Designing a minibinder for the toxin RelE

The target is the bacterial addiction module toxin RelE.

Target sequence: MTMNFDEVPEFQKELKRLAKKYKSLHDDLQEFRNVVSAVPLGNSKHFNVITKTEVLHIVKARLFCRYLKGASLRIIYAYFEQTLHIEFIELYYKGDKESEDNSRIKEYLINHQN

Starting binder: QSFILTLEQIKRILEYIQRLFEDNEEGDDEDDDDFESDDPEERLSFYFSLVKELAKHLNSGQREALIRYAASKGNPLFAIFAFFFKLIQ

The predicted pose of the binder on its target:
């Protein structure tokens, strides 16, 4: 396995909160990690590349959770192709908010620009 | 550092993919604006890339067992997985 994973602190807090409610979430996330290790940009049915820079892609994807119907979780990650690195940025339930936090993505990009 | 997936973990990954792709085909989120329409060629390429990575974790005996498992599911997607695992040898 060559892909490396990190998580920003805000993602860690969101995962902790949601995992209390959805007990399979840590296992579901492990399956997700294995999938994106193999196919980091996924399939356009379930993965949307929001932004691409010279060094990374920001991807929004469905996260399937056994306790939720219709893959209602959304996960945002940065994929660094040249270093084989994925960092999870945001995790949310679609019922709690309509979309990702664009200001977090902008801040992330500023901190990781060439 | 190497990470070795077990045969059972690989079965769960394939079941995860089946549920993810089949749940959307039944229309629960048909009007979801977050994502694009499905492209069959892109989807097959995705499945092959996944199978190629997963195969690295299996010896030949485990690969044969997984192929038999996938073929036994009676599911079109698992038939594709079984076919792709055979091709990679």
């Amino acid at each position: 396995m060559t892909m490396n994973f990190d998580e920003v602190p805000e993602f860690q807090k969101e995962l902790k909160r949601l995992a209390k409610k959805y007990k399979s979430l840590h296992d579901d996330l492990q399956e997700f990690r294995n999938v994106v290790s193999a196919v980091p940009l996924g399939n356009s049915k379930h993965f949307n590349v929001i932004t691409k820079t010279e060094v990374l892609h920001i991807v929004k994807a469905r996260l399937f959770c056994r306790y939720l119907k219709g893959a209602s979780l959304r996960i945002i990650y940065a994929y660094f192709e040249q270093t084989l690195h994925i960092e999870f940025i945001e995790l949310y339930y679609k019922g709690d908010k309509e979309s990702e936090d664009n200001s977090r993505i902008k801040e992330y990009l500023i901190n990781h620009q060439n | 550092q190497s990470f070795i997936l077990t045969l059972e973990q690989i079965k769960r990954i394939l079941e995860y993919i089946q549920r993810l792709f089949e749940d959307n085909e039944e229309g629960d989120d048909e009007d979801d604006d977050d994502f694009e329409s499905d492209d069959p060629e892109e989807r097959l390429s995705f499945y092959f890339s996944l199978v190629k990575e997963l195969a690295k974790h299996l010896n030949s005996g485990q690969r044969e067992a997984l192929i038999r498992y996938a073929a036994s599911k009676g599911n079109p997607l698992f038939a594709i997985f079984a076919f792709f695992f055979k091709l990679i040898q």

Every structure and binding outcome here is a computed prediction, not a measurement.

Problem: Will the target be bound less tightly after the binder substitutions Phe21Tyr and Asp23Tyr?

Solution: No, more tightly, the prediction says, and this becomes the running best. Asp23 only grazed the target's Phe64, whereas Tyr23 lies against its Gly70 and Ala71, probably adding buried surface. Tyr21 actually touches the target's Asn43 and His46 less than Phe21 did.

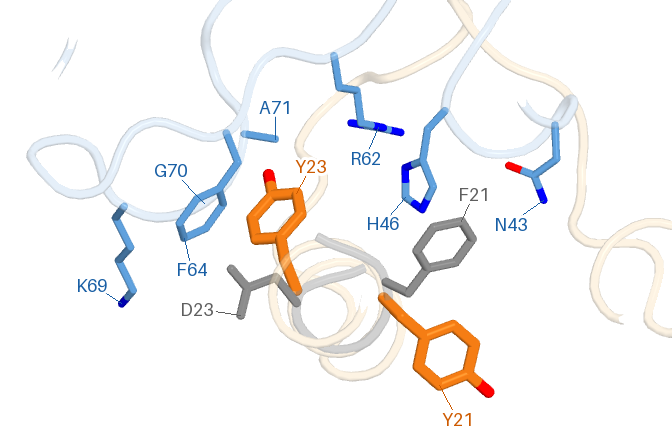
Phe21Tyr and Asp23Tyr near the target's His46, Gly70 and Ala71, with old side chains gray, new ones orange and target residues blue. Each close-up shows one of several predicted models, with close polar atoms joined by dashes; the text follows the consensus of the predictions, so the two can differ.

Problem: By your best estimate, do Ile13Thr and Asp29Glu strengthen, weaken or preserve binding?

Solution: They strengthen it greatly, by this estimate, and both are kept. Ile13 rested against the target's Asn34 and Val35. Thr13 hydrogen-bonds to its Glu31 and Asn34, so a small hydroxyl side chain seems to suit this polar spot. Position 29 gives up a salt bridge to the target's Arg62, making threonine the likelier contributor.

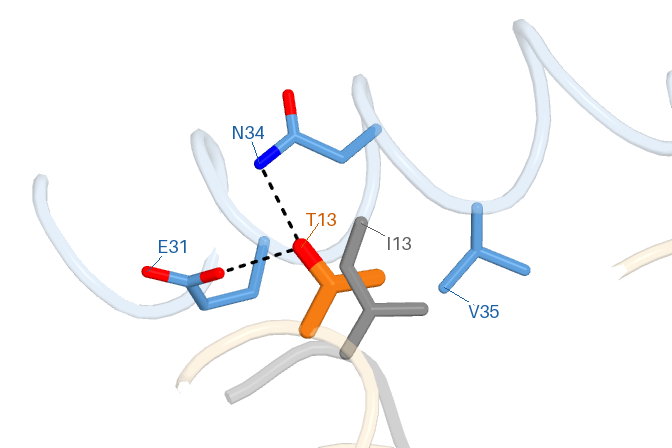
Ile13Thr beside the target's Glu31, Asn34 and Val35.

Problem: Do Arg19Glu, Ser37Arg and Ser45Ala hurt or help binding?

Solution: They help, as predicted, and join the running best. Glu19 keeps arginine's contact with the target's Phe64 and adds a salt bridge to its Arg66, plausibly replacing repulsion with attraction. Neither Arg37 nor Ala45 touches the target steadily.

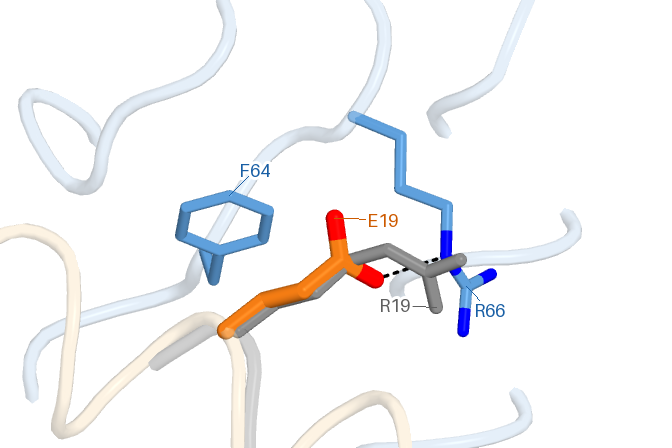
Arg19Glu with the target's Phe64 and Arg66.

Problem: Will binding loosen after Glu19Met, Leu20Phe and Asp28Gly?

Solution: Yes, it is predicted to loosen, so the running best stands. Phe20 gains contact with the target's Phe47, but uncharged Met19 and Gly28 forfeit salt bridges to its Arg66 and Lys45. The extra packing apparently cannot compensate.

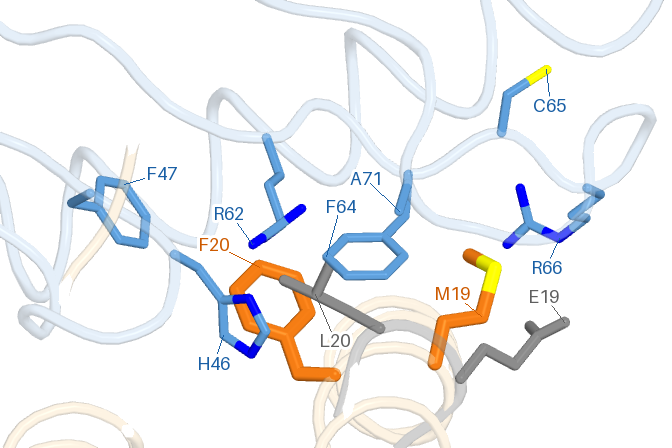
Leu20Phe and Glu19Met near the target's Phe47, Phe64 and Arg66.

Problem: What is your estimate for Gln1Gly, Leu20Ile and Tyr21Pro: stronger, weaker or unchanged binding?

Solution: Much weaker, by this estimate, and they are dropped. Ile20 loses leucine's contact with the target's His46. Pro21 loses the hydrogen bond to the target's Asn43 that Tyr21 makes in the running best, and may distort the binder's first helix. Position 1 remains marginal.

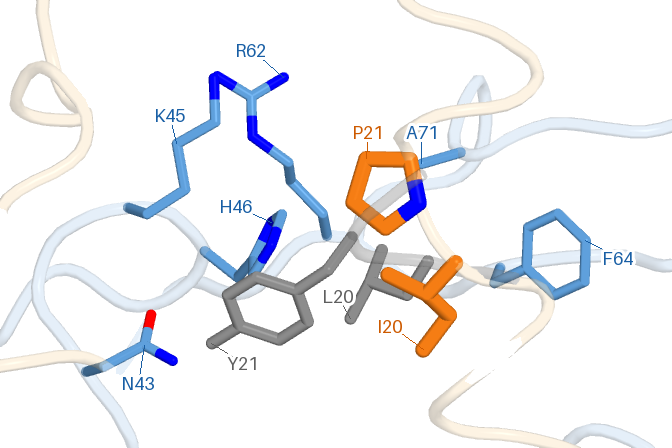
Leu20Ile and Tyr21Pro near the target's Asn43, His46 and Phe64.

Problem: Say whether Glu19Asp, Tyr21Phe and Glu42Ser hurt or help.

Solution: They hurt predicted binding badly and are discarded. Asp19 keeps the charge but seems too short to bridge to the target's Arg66. Phe21 lacks the hydroxyl for the target's Asn43, and Ser42 loses glutamate's hydrogen bonds to the target's Ser44.

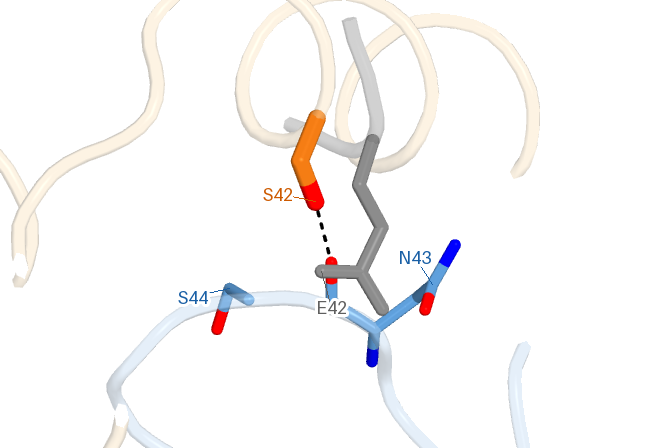
Glu42Ser beside the target's Asn43 and Ser44.

Problem: Will the target be held less tightly after Phe3Leu and Pro40Lys?

Solution: Yes, less tightly in the prediction, so neither stays. Phe3 only brushed the target's Thr2, while Leu3 settles against its Asn34 and Ser37. Position 40 makes no steady contact either way. The binder's Glu42 loses packing with the target's Ser44, but the contacts offer no clear explanation.

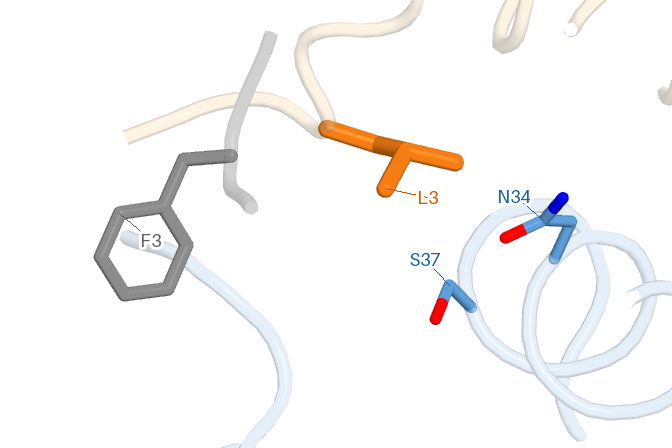
Phe3Leu near the target's Asn34 and Ser37, with the old binder laid onto the new pose.

Problem: Would you expect Phe3Met, Glu25Asp and Phe35Leu to strengthen, weaken or preserve binding?

Solution: They weaken it, by this estimate, and are set aside. The binder's Phe35 nestles among the target's Lys45 to Asn48, Lys60 to Arg62, and Arg74. Leu35 gains a backbone hydrogen bond to that Arg62 but loses Lys45, His46 and Phe47, suggesting the site prefers a broad ring. Met3 and Asp25 make no steady contact.

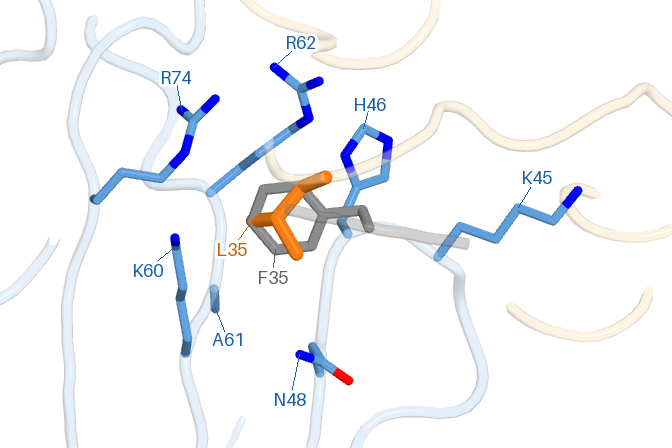
Phe35Leu among the target's Lys45, His46, Lys60, Arg62 and Arg74.

Problem: Do Ser2Asn and Gln9Glu help or hurt?

Solution: They hurt, according to the prediction, and the running best is unchanged. Asn2 merely skims the target's Thr2. Glu9, like the glutamine before it, grazes the target's Glu31, and may now repel it. The binder's Glu19 also loses its salt bridge.

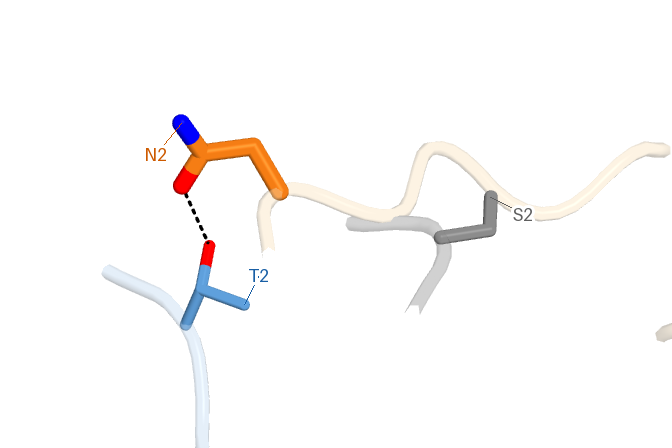
Ser2Asn near the target's Thr2, with the old binder laid onto the new pose.

Problem: Will binding be less tight with Phe3Leu, Glu25Asp and Asp28Gly?

Solution: Yes, far less tight as modelled, so none is kept. Leu3 leans on the target's Thr2, and position 25 stays out of contact. Gly28 again removes the salt bridge to the target's Lys45, and may make the helix floppier. The binder's Glu19 and Asp32 each lose a bridge too, while its Asp33 gains one.

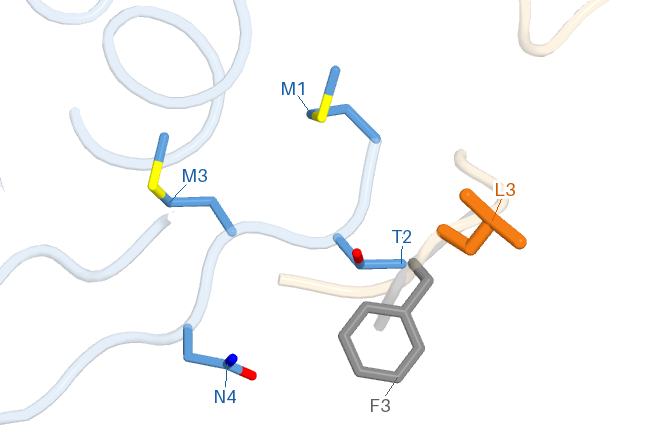
Phe3Leu beside the target's Met1 to Asn4.

Problem: By your estimate, do Leu20Met and Asp38Glu strengthen, weaken or preserve binding?

Solution: They weaken it, by this estimate, and are dropped. Both retain their target partners: His46 and Phe64 for Met20, Lys45 for Glu38. The cost may be indirect, as the binder's Arg12 loses its salt bridge to the target's Glu31.

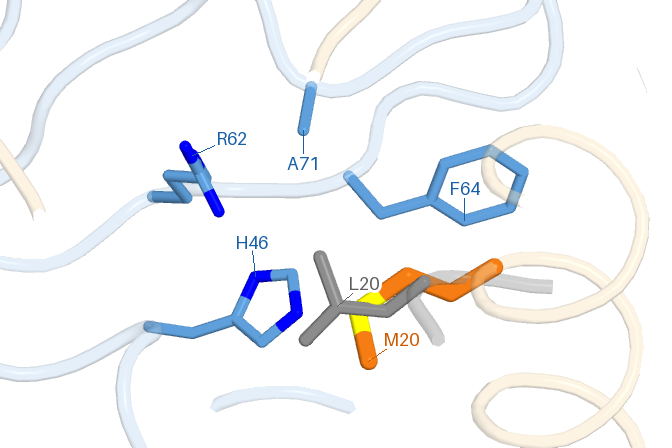
Leu20Met with the target's His46 and Phe64.

Problem: Say whether Phe3Leu with Leu20Met hurts or helps.

Solution: The pair hurts predicted binding and is not carried forward. Leu3 now meets the target's Phe5 and Arg33, and Met20 keeps leucine's partners. These contacts do not explain the decline.

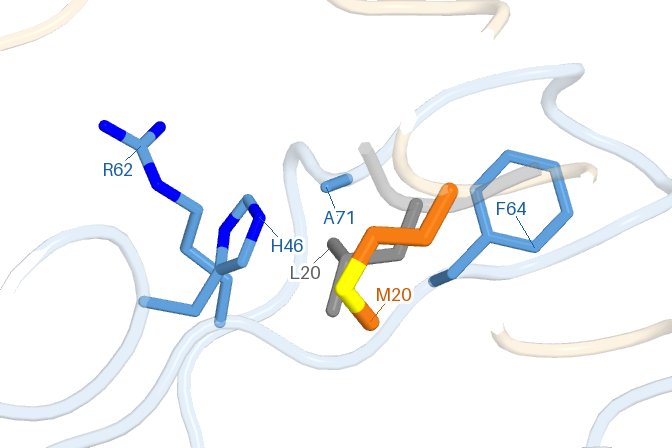
Leu20Met near the target's His46, Arg62 and Phe64.

Problem: Will the target be bound less tightly after Thr13Phe, Tyr16Lys and Tyr23Val?

Solution: Yes, the prediction is far poorer, with no reliable placement of the binder, so the running best stays. Tyr16 lay against the target's Glu31, Val35, Leu63 and Phe64, hydrogen-bonding to the last one's backbone. Lysine probably fits that largely greasy patch poorly. Phe13 lacks threonine's hydroxyl and Val23 lacks tyrosine's reach, but blame cannot be apportioned.

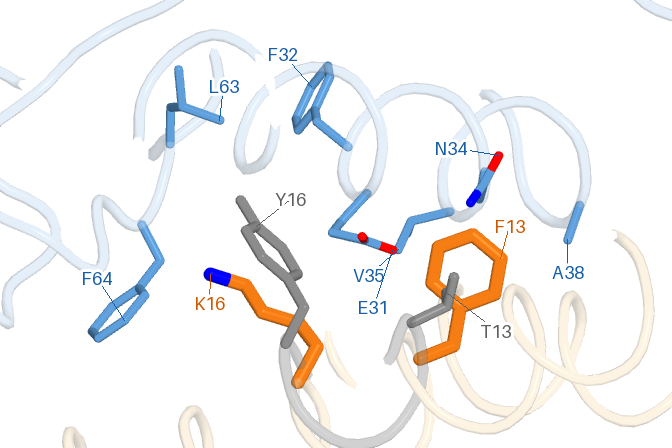
Tyr16Lys and Thr13Phe near the target's Glu31, Asn34 and Phe64, with the variant laid onto the earlier pose.

Problem: What would you estimate for Phe3Met, Tyr21Leu and Asp28Tyr: stronger, weaker or unchanged?

Solution: Much weaker, by this estimate, and all are discarded. Met3 reaches the target's Ser37, but Leu21 cannot make tyrosine's hydrogen bond to the target's Asn43, and Tyr28 abandons the salt bridge to its Lys45. These polar losses likely matter more.

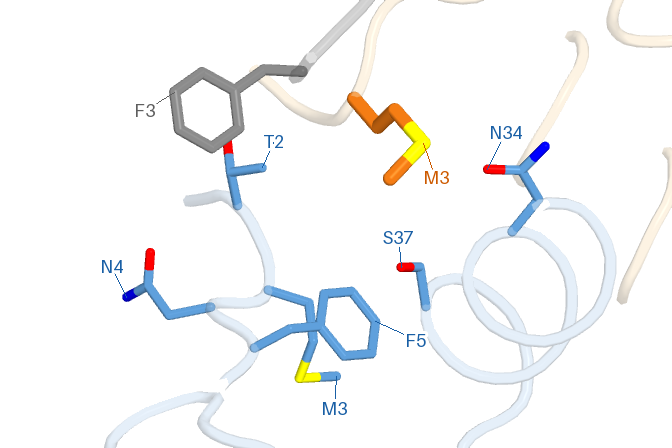
Phe3Met near the target's Thr2 and Ser37.

Problem: Do Phe3Leu and Asp38Glu hurt or help?

Solution: They hurt in the prediction and are left behind. Leu3 hardly meets the target, while Glu38 stays against the target's Lys45 and adds a hydrogen bond to its Asn43. That gain may be offset as the binder's Glu42 and Phe46 lose packing with the target's Ser44 and Val35, respectively.

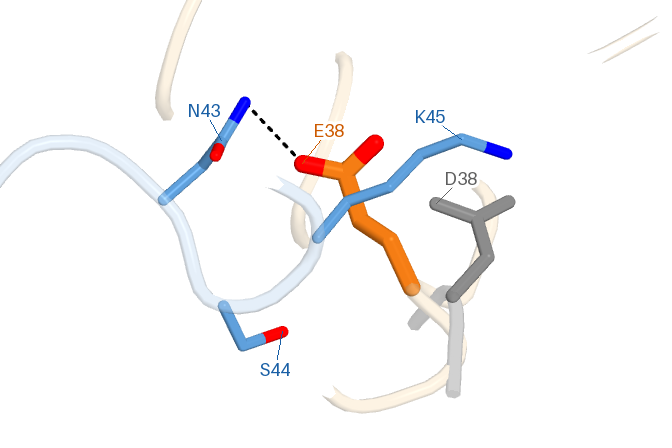
Asp38Glu beside the target's Asn43, Ser44 and Lys45.

Problem: Will binding loosen with Leu20Phe, Tyr21Phe and Glu53Trp?

Solution: Yes, it is predicted to loosen sharply, and none is adopted. Phe20 adds contact with the target's Arg62, and Trp53 spreads from its Ala38 to Ser37. Phe21, however, keeps only the target's His46, losing Asn43 and Lys45. Added bulk seems a poor trade for that hydroxyl.

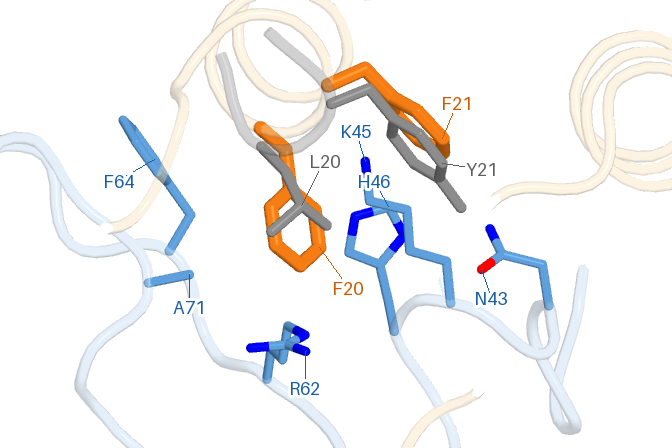
Leu20Phe and Tyr21Phe near the target's Asn43, His46 and Arg62.

Problem: Would you estimate that Leu20Ile, Arg37Gln and Leu50Tyr strengthen, weaken or preserve binding?

Solution: They weaken it greatly, by this estimate, and are dropped. No dependable complex emerges, so explanations are tentative. Leu50 skimmed the target's Val35, Ala38 and Val39, where tyrosine may be too bulky. Ile20 may again miss the target's His46, while Arg37 had no steady contact to lose.

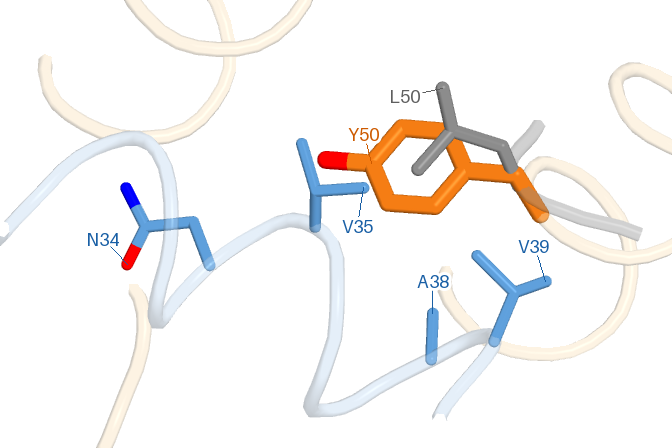
Leu50Tyr near the target's Val35, Ala38 and Val39.

The best design overall comes from the third step and carries Ile13Thr, Arg19Glu, Phe21Tyr, Asp23Tyr, Asp29Glu, Ser37Arg and Ser45Ala. It is predicted to bind far better than the start, with a confidently modelled interface.

Final binder: QSFILTLEQIKRTLEYIQELYEYNEEGDEEDDDDFERDDPEERLAFYFSLVKELAKHLNSGQREALIRYAASKGNPLFAIFAFFFKLIQ

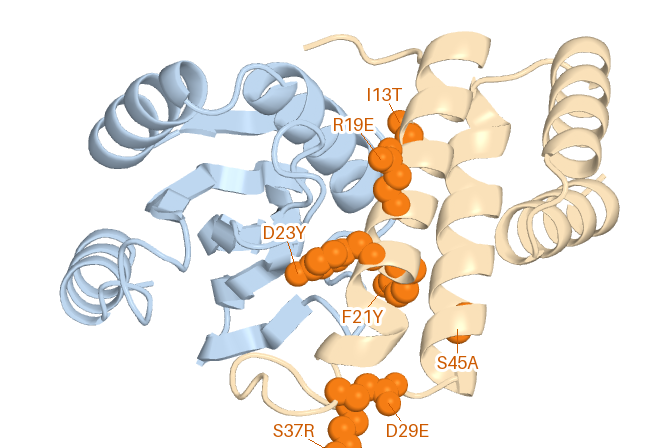
The final complex, with the target pale blue, the binder pale orange and side chains that differ from the start as orange spheres.

Although no substitution was tested alone, the predictions favor a first helix that mixes packing with well-placed polar groups. It carries a small hydroxyl at 13 for the target's Glu31 and Asn34, tyrosines at 16 and 23 around its Phe64, leucine at 20 against its His46, and tyrosine at 21 for its Asn43. Phenylalanines at binder positions 35 and 46 provide broad contact beyond that helix.

They also favor acids facing the target's basic residues: the binder's Glu19 for Arg66, Asp28 for Lys45, Asp32 for Arg62 and Arg74, and Asp34 for Lys60. The binder's Glu42 supplies hydrogen bonds to the target's Ser44. The changes to avoid, on these predictions, are shortening or neutralizing the acids at 19, 28 and 42, shrinking the ring at 35, and trading hydrogen bonds for bulk. No variant that altered binder position 3 or 20 improved on the running best.